Designing a nanobody against a bacterial TIR domain-containing protein

The target was a bacterial CD-NTase-associated protein 12/Pycsar effector protein TIR domain-containing protein, and the sequence used may be one domain of it. The site was a stretch of β-strands bordered by loops and a little helix, and the binder was a 115-residue nanobody.

Target sequence: MSKCKFYLIRSKKSEEMVDGLQQIALGCENRADAHGFLWIDAENNIRQIQLLFGEIVLEWFAGKGMKCSRTNRDLEVPEGIGYQKGARILHPLEDTTLIESVLEEVRNAEFPPEWSAKILEKF

Starting nanobody: QLQLVESGGGLVQAGGSMRLSCAASRNIDDYPMGWHRQAPGKQRELVAKIGGGHIYYADSVKGRFTISRDNTKNTVYLQMNSLKVEDTAVYYCAAEDVWLFAIYWGQGTQVTVSS

Backbone model:
């Protein structure tokens, strides 16, 4: 329906370097089941991207390229009970038609201006 | 663990107003916060969301509902004006923890709009 509108989530976790990378989170303005991460090196280059759209995970890795997977995600909450964490398992996605539809969703999404061109050129 | 408790629901006449509150058990500065609703026989739908300086409303509630947050009280509000019978639903507060790939839900509060 509406195109995803991603924005930067500010947090103290984004200010830390772990193994030479800064992890930046992206929230989605108009969806609760979409978000993303960027891993940025000290030279401000993107080394890894992860975008989640419902149960589909689209990833990009410097030197390796793109991967698309399906994950298990608890989308239902039992009545009267708060969230409980579930295990996440990534299964490679082989459905070419579905992969292309996810790629089209990424290409039509809005990203924060400072990262938009760098993100879009990977997909 | 983040716990969310909704309050403020109840019975209201069509055309009336109601304010829902969602109290969080700890700081919510880093969480996108939202209100969802589920009417009988329907899927849960996102009604309003606030986070990172961005606010979203579903088309069905634009101009009538206002989401806001008070981070000093760890509380999120939904002001609902010009209520319609079709707004009848259980309303759920949600907090998105993107770092843990999780959504924390409250237990819900019933809103019933009578004609």
């Amino acid at each position: 329906m509406s195109k995803c509108k991603f924005y930067l989530i500010r947090s103290k976790k984004s200010e830390e370097m772990v193994d030479g990378l800064q992890q930046i989170a992206l929230g989605c303005e108009n969806r609760a089941d979409a978000h993303g991460f960027l891993w940025i090196d000290a030279e401000n280059n993107i080394r890894q991207i992860q975008l989640l759209f419902g149960e589909i995970v689209l990833e990009w890795f410097a030197g390796k390229g793109m991967k698309c997977s399906r994950t298990n995600r608890d989308l239902e909450v039992p009545e009267g009970i708060g969230y409980q964490k579930g295990a996440r398992i990534l299964h490679p996605l082989e459905d070419t038609t579905l992969i292309e539809s996810v790629l089209e969703e990424v290409r039509n999404a809005e990203f924060p201006p400072e990262w938009s061109a760098k993100i879009l050129e990977k997909f | 663990q983040l716990q969310l408790v909704e309050s403020g629901g109840g019975l209201v006449q069509a055309g009336g107003s109601m304010r829902l509150s969602c109290a969080a058990s700890r700081n919510i500065d880093d969480y996108p916060m939202g209100w969802h609703r589920q009417a009988p026989g329907k899927q849960r739908e996102l009604v309003a969301k606030i986070g990172g300086g961005h606010i979203y409303y579903a088309d069905s509630v634009k101009g009538r509902f206002t989401i806001s947050r008070d981070n000093t009280k760890n509380t999120v509000y939904l002001q609902m004006n010009s209520l319609k019978v079709e707004d009848t639903a259980v309303y759920y507060c949600a907090a998105e923890d993107v770092w843990l790939f999780a959504i924390y839900w409250g237990q819900g509060t019933q809103v019933t709009v009578s004609s």

All structures and outcomes here were computed, and none came from an assay. Numbering runs sequentially along each chain and follows no antibody scheme.

At the start, the nanobody's CDR2 lay against target Tyr7 and the stretch from Cys28 to Arg31, while CDR3 covered target Ile9, His35 and Phe37. At each step, a script made substitutions in the best design so far.

The first step was G51H in CDR2, where the glycine only grazed target Tyr7. The variant was predicted to outperform the starting design and was kept. His51 hydrogen-bonded to Tyr7 and packed against both it and target Ile9, probably filling space that glycine had left empty.

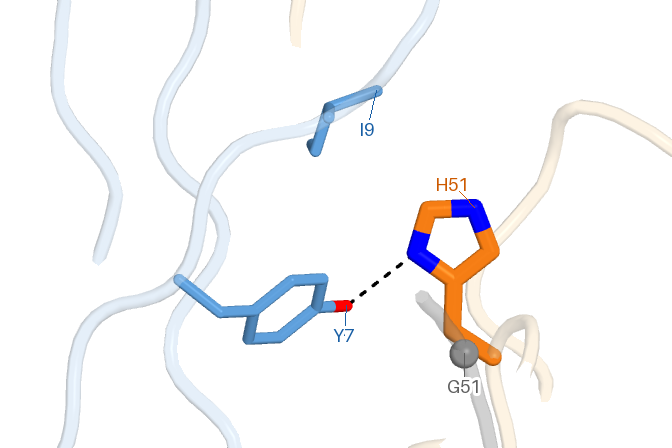
G51H beside target Tyr7 and Ile9, with the old side chain gray, the new one orange and target residues blue. The close-ups each come from a single predicted structure, whose polar contacts are dashed; the text follows the consensus of the predictions, so the two can differ.

Next came H51A, H54N and V98I. Besides His51, these replaced His54, which touched target Tyr7 and hydrogen-bonded to Glu29, and CDR3's Val98, which rested on target Ile9, His35 and Phe37. Predicted binding was far worse than that of the best design so far. No reliable complex emerged, though losing both CDR2 rings from Tyr7 was a plausible cause.

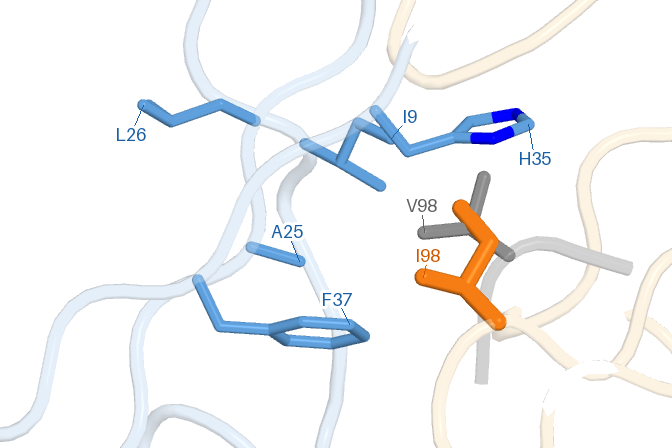
V98I with target Ile9, His35 and Phe37.

Step three combined H51G, removing the ring on target Tyr7, with V98I and L100R; the CDR3 leucine had no consistent partner. The set was computed to be detrimental. Ile98 kept the valine's contacts, Arg100 sat near the like charge of target Lys13, and Gly51 hardly reached Tyr7. Undoing the first step could have been enough to explain the decline.

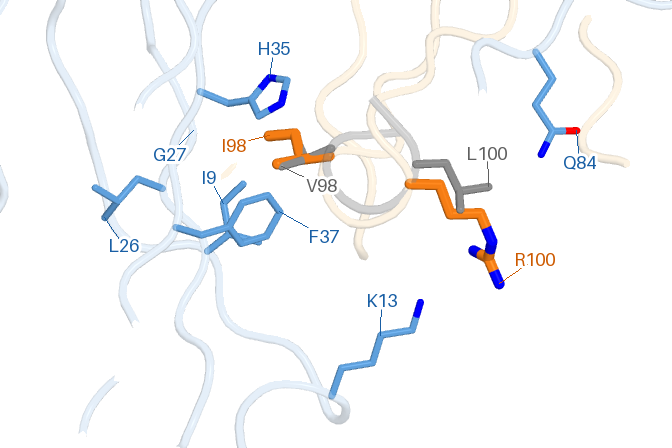
V98I and L100R with target Ile9, Lys13, His35 and Phe37.

H51A, Y56G and L100G trimmed the same histidine and leucine, along with a CDR2 tyrosine lying on target Glu29 and Asn30. In the model, this appeared to compromise binding severely. The nanobody could not be placed with confidence, perhaps because two rings were gone and the glycines loosened their loops.

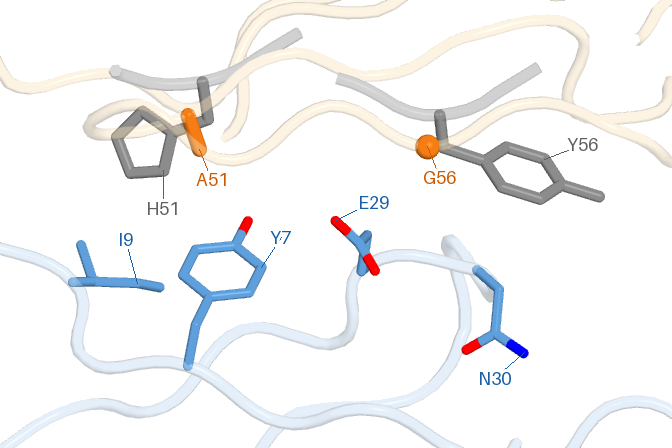
H51A and Y56G with target Tyr7, Ile9, Glu29 and Asn30.

Step five joined H51F to W99E and F101W in CDR3. Trp99 had spread across target Ser11, Lys13, Gln23, Ala25 and Phe37, and Phe101 across target Phe37, Gln50, Leu52 and Arg88. Predicted binding stayed about flat, and the set was not kept. Phe51 retained the packing without the hydrogen bond, Glu99 traded its broad contact for a salt bridge to Lys13, and Trp101 reached target Val57 and Leu90. Gains and losses may have cancelled.

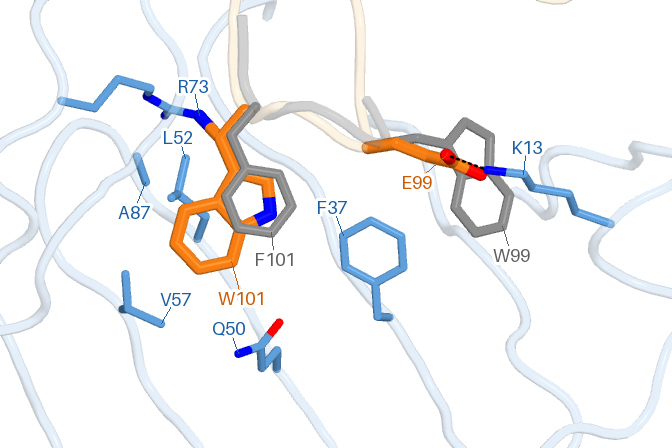
F101W and W99E with target Lys13, Phe37, Gln50, Leu52 and Val57.

I55N, V98E and W99D replaced a CDR2 isoleucine that brushed target Glu29 and two CDR3 residues lying on target Phe37. Recognition was expected to deteriorate sharply. There was no dependable structure to inspect, but adjacent carboxylates would probably be costly to bury on this largely nonpolar patch.

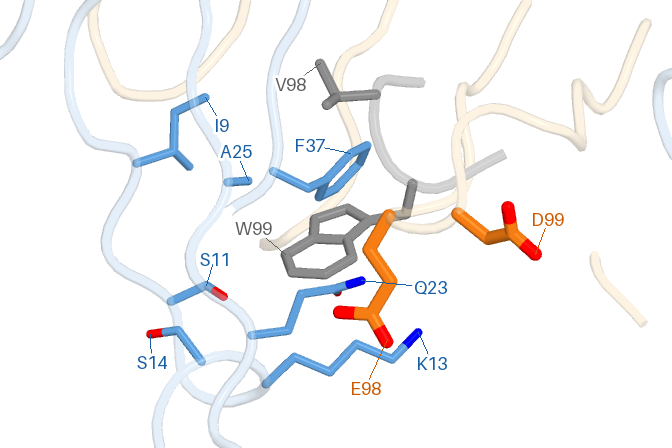
W99D and V98E with target Ile9, Lys13, Ala25 and Phe37.

Step seven made K49V, F101Q and A102I. Lys49 in CDR2 had hydrogen-bonded to the backbone of target Cys28 and Arg31, Phe101 covered the patch around target Leu52, and Ala102 touched target Tyr83. The variant was predicted to fall far short of the best design so far. It found no convincing pose, possibly for want of the lysine's bonds or the aromatic packing.

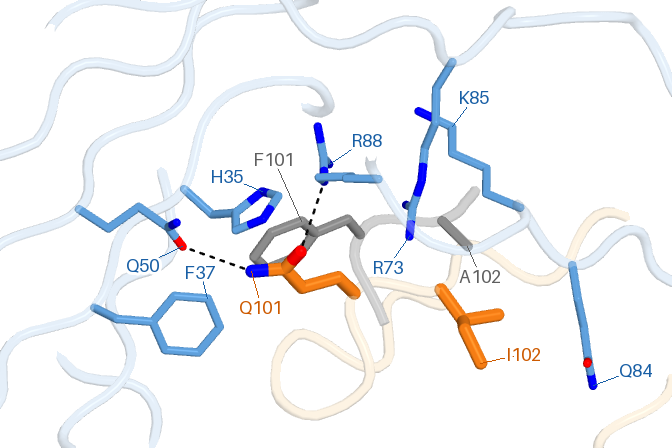
F101Q and A102I with target His35, Phe37, Gln50 and Arg88.

D29E, F101W and A102S changed the same two CDR3 positions and a CDR1 aspartate with no lasting target contact. Computed binding was better than that of the best design so far, and all three were carried forward. Trp101 hydrogen-bonded to target His35, made a backbone hydrogen bond with Arg73, and packed against His35, Gln50, Leu52, Val57, Arg88 and Leu90. The binder's Glu29 remained free, Ser102 only skimmed Arg73, and Val98 lost contact with target Phe37. The indole, larger than a phenyl ring and able to donate a hydrogen bond, was the likeliest contributor, although it was not tested alone.

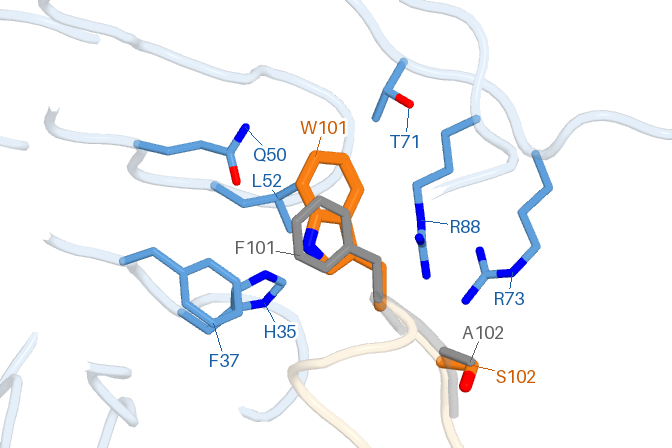
F101W and A102S with target His35, Gln50, Leu52, Arg73 and Arg88.

Step nine brought P32A, K49V and I103A. Pro32 in CDR1 lightly touched target Tyr7, Ile103 in CDR3 grazed target Ala32 and Arg73, and Lys49 still held the target backbone. The set was predicted to be strongly detrimental, and no trustworthy pose resulted. Both sets containing K49V had fared alike, suggesting that the lysine was an anchor which a short, nonpolar valine could not replace.

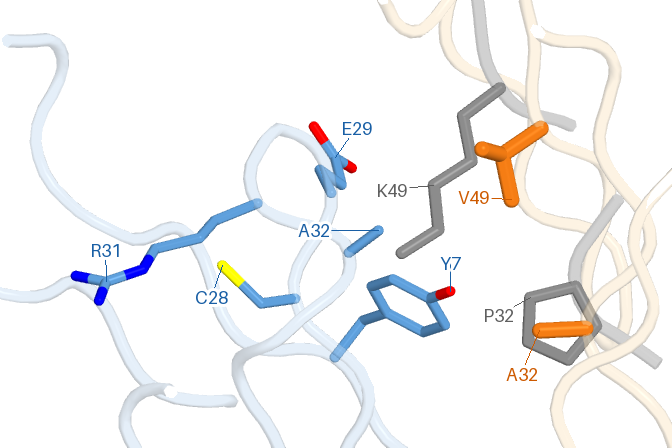
K49V and P32A with target Tyr7, Cys28 and Arg31.

W99P, W101Y and S102Y exchanged both CDR3 tryptophans on the target's strands, plus the serine near target Arg73. This appeared to damage modelled binding badly. The complex was too uncertain to read, but reduced aromatic surface and a proline constraining the loop were reasonable suspects.

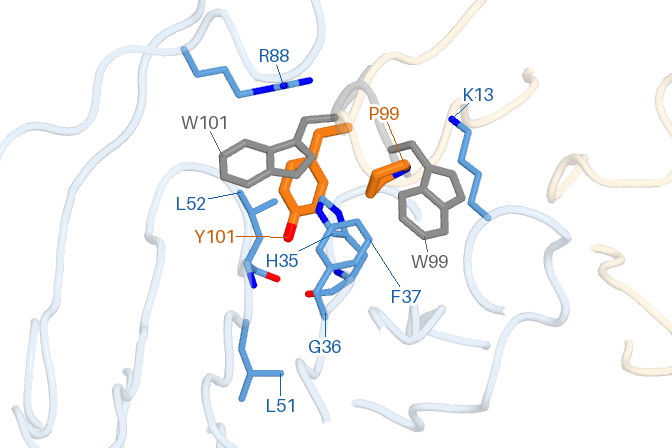
W101Y and W99P, laid onto the earlier design's pose, with target Lys13, His35, Phe37 and Leu52.

L100R was then made alone, at a leucine that now had a backbone hydrogen bond with target Arg88. Predicted binding was essentially level, so leucine stayed. Arg100 merely brushed target Tyr83 and Ala87. The position seemed tolerant, which also pointed away from this substitution as the cause in step three.

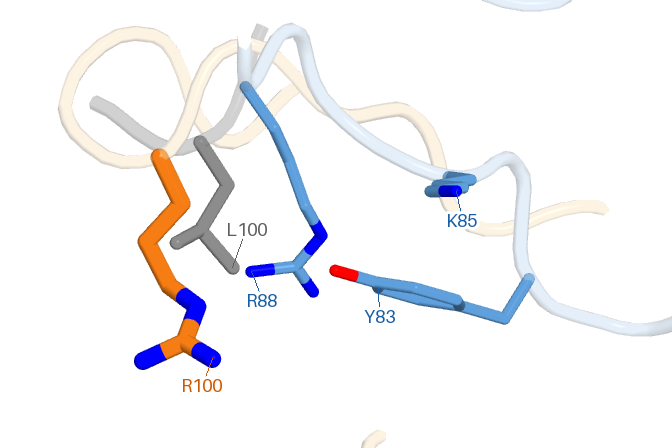
L100R with target Tyr83, Lys85 and Arg88.

Step twelve made G53D, V98I and L100E. Gly53 in CDR2 had no regular partner, Val98 lay on target Ile9 and His35, and Leu100 had its backbone bond to target Arg88. Recognition was expected to improve, and this became the best design so far. Glu100 formed a salt bridge with Arg88, Ile98 packed against target His35 and Phe37, and Asp53 stayed unengaged, while Trp99 lost target Ser11. Charge pairing or the extra methyl group may have helped, but their shares could not be separated.

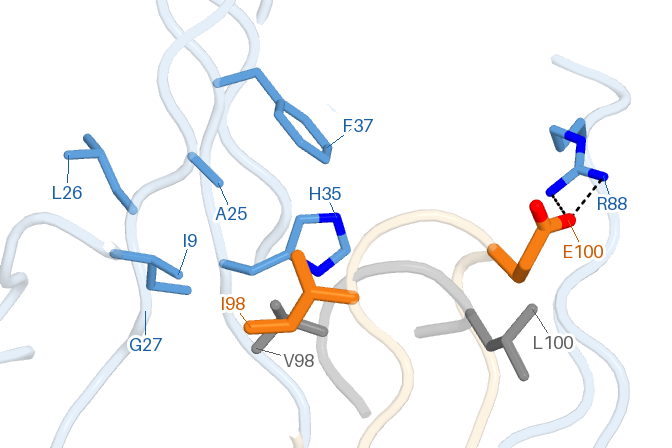
V98I and L100E with target Ile9, His35, Phe37 and Arg88.

E100D shortened the side chain paired with target Arg88. The variant was predicted to roughly match the best design so far and was not adopted. Asp100 made only glancing contact with target Gly86 and Arg88. Elsewhere, binder Arg44 and Trp99 picked up target Val77 and Ser11, respectively, and Trp101 lost target Leu90. Either the salt bridge was worth little or these shifts compensated for it.

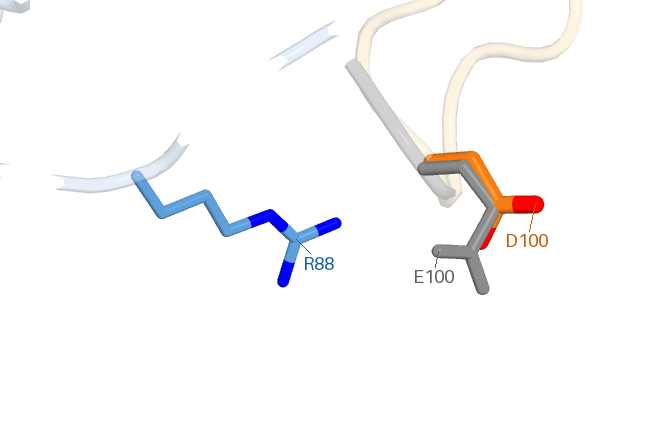
E100D with target Arg88.

H54R, I98N and I103L followed. His54 had contacted target Tyr7 and Glu29, Ile98 lay on target His35 and Phe37, and Ile103 now shared a backbone hydrogen bond with target Gln84. Computed binding was much worse. Arg54 formed a salt bridge with Glu29 and Leu103 kept the backbone bond, but Asn98 lost Phe37 and Ser102 left target Tyr83. A polar amide in a nonpolar spot may have been responsible, though these modest changes did not fully explain so large a drop.

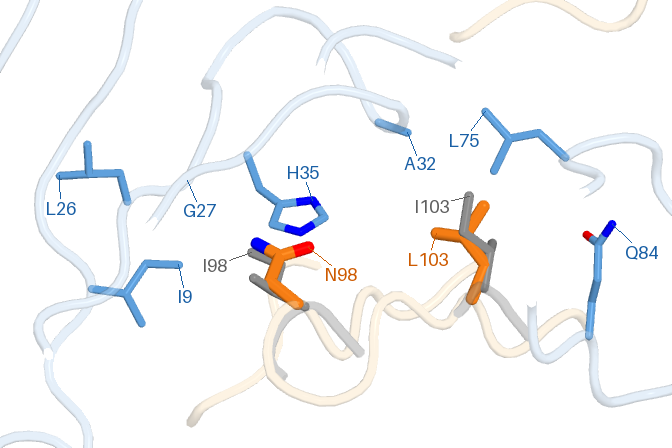
I98N and I103L with target Ile9, Ala32, His35 and Gln84.

H51I, D53G and E100R replaced the histidine on target Tyr7, the unengaged aspartate and the glutamate paired with target Arg88. The set was modelled as highly detrimental. Ile51 touched target Ile9 and Glu29 but not Tyr7, and the salt bridge disappeared. Despite some new contacts elsewhere, binder Ile103 and Trp105 also lost their hydrogen bonds to target Gln84. Since arginine had been tolerated at position 100, the losses at Tyr7 and Gln84 seemed the stronger explanation.

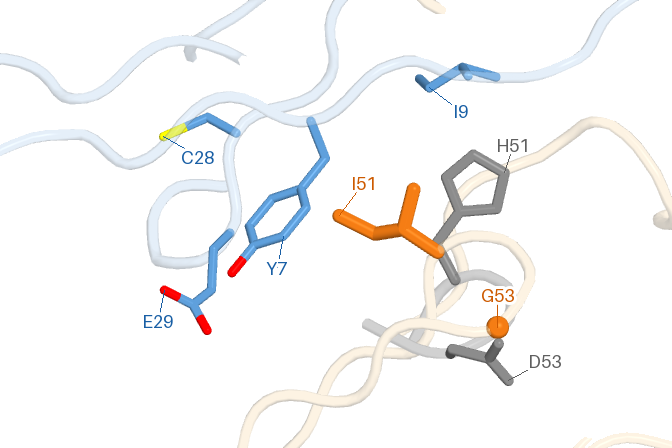
H51I and D53G with target Tyr7, Ile9, Cys28 and Glu29.

Step sixteen made E29D, E100D and W101F, changing the free CDR1 glutamate, the partner of target Arg88 and the tryptophan bonded to target His35. The prediction indicated weaker binding. The binder's Asp29 stayed free, Asp100 grazed target Gly86, and Phe101 touched only target Phe37 and Leu52. As E100D alone had been about neutral, losing the indole's reach and hydrogen bond was the probable cause.

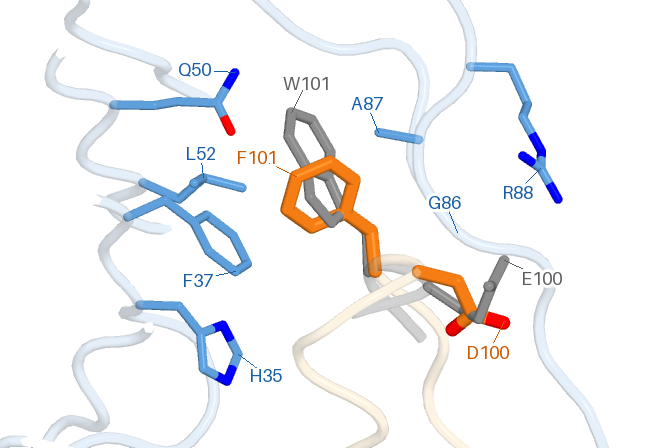
W101F and E100D with target His35, Phe37, Leu52, Gly86 and Arg88.

H54F, W99D and S102Y altered the histidine bonded to target Glu29, the tryptophan on target Lys13, Gln23, Ala25 and Phe37, and the serine now against target Tyr83 and Lys85. Predicted binding went down steeply. Phe54 kept the packing but lacked the hydrogen bond, Asp99 scarcely reached Lys13 and Phe37, and Tyr102 retained only Tyr83. The bonds to target Gln84 were lost again. Aspartate was probably too small to stand in for tryptophan, and the bulky tyrosine may have displaced the end of CDR3.

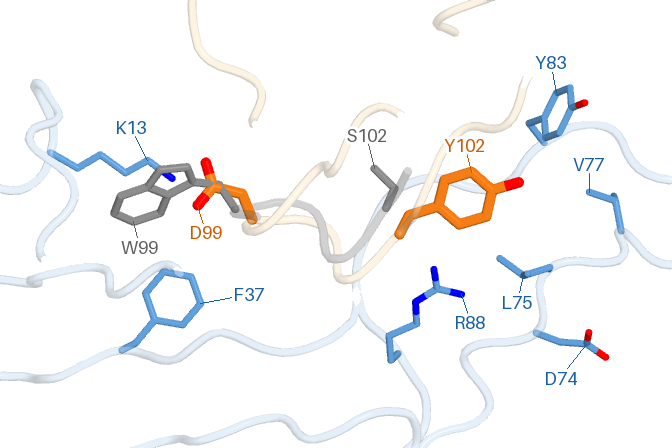
W99D and S102Y with target Lys13, Phe37, Val77 and Tyr83.

The best design overall came from step twelve and carried D29E, G51H, G53D, V98I, L100E, F101W and A102S. It was predicted to bind far better than the start, with moderate confidence in the modelled interface.

Final nanobody: QLQLVESGGGLVQAGGSMRLSCAASRNIEDYPMGWHRQAPGKQRELVAKIHGDHIYYADSVKGRFTISRDNTKNTVYLQMNSLKVEDTAVYYCAAEDIWEWSIYWGQGTQVTVSS

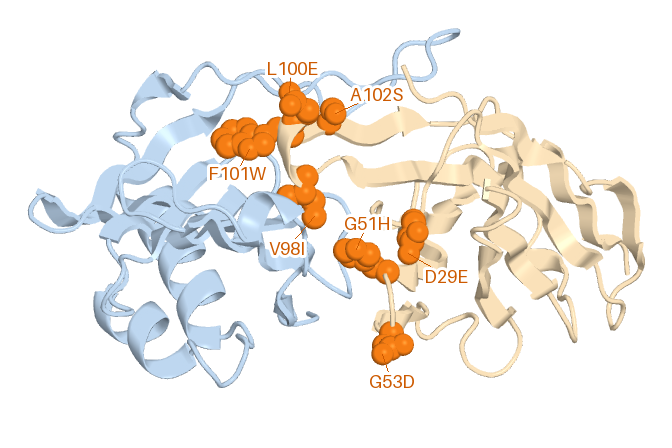
The whole final complex, with the target pale blue, the binder pale orange and side chains that differ from the start as orange spheres.

In CDR2, the predictions favor a ring that can both pack and hydrogen-bond against target Tyr7, as His51 did in the only gain traced to a single substitution. Less directly, they favor keeping Lys49 on the backbone of target Cys28 and Arg31, and His54 and Tyr56 around target Glu29.

In CDR3, they favor a branched nonpolar residue at 98 against target His35 and Phe37, a broad aromatic at 99, and tryptophan at 101, reaching from target His35 to Leu90. A small residue at 102 and intact hydrogen bonds from Ile103 and framework Trp105 to target Gln84 accompanied the best design. Position 100 appears more forgiving, although glutamate there can pair with target Arg88.

The predictions argue against stripping the CDR2 rings, replacing Lys49 with valine, making 98 polar, or putting aspartate or proline at 99. Each of these cautions rests on substitutions made in combination.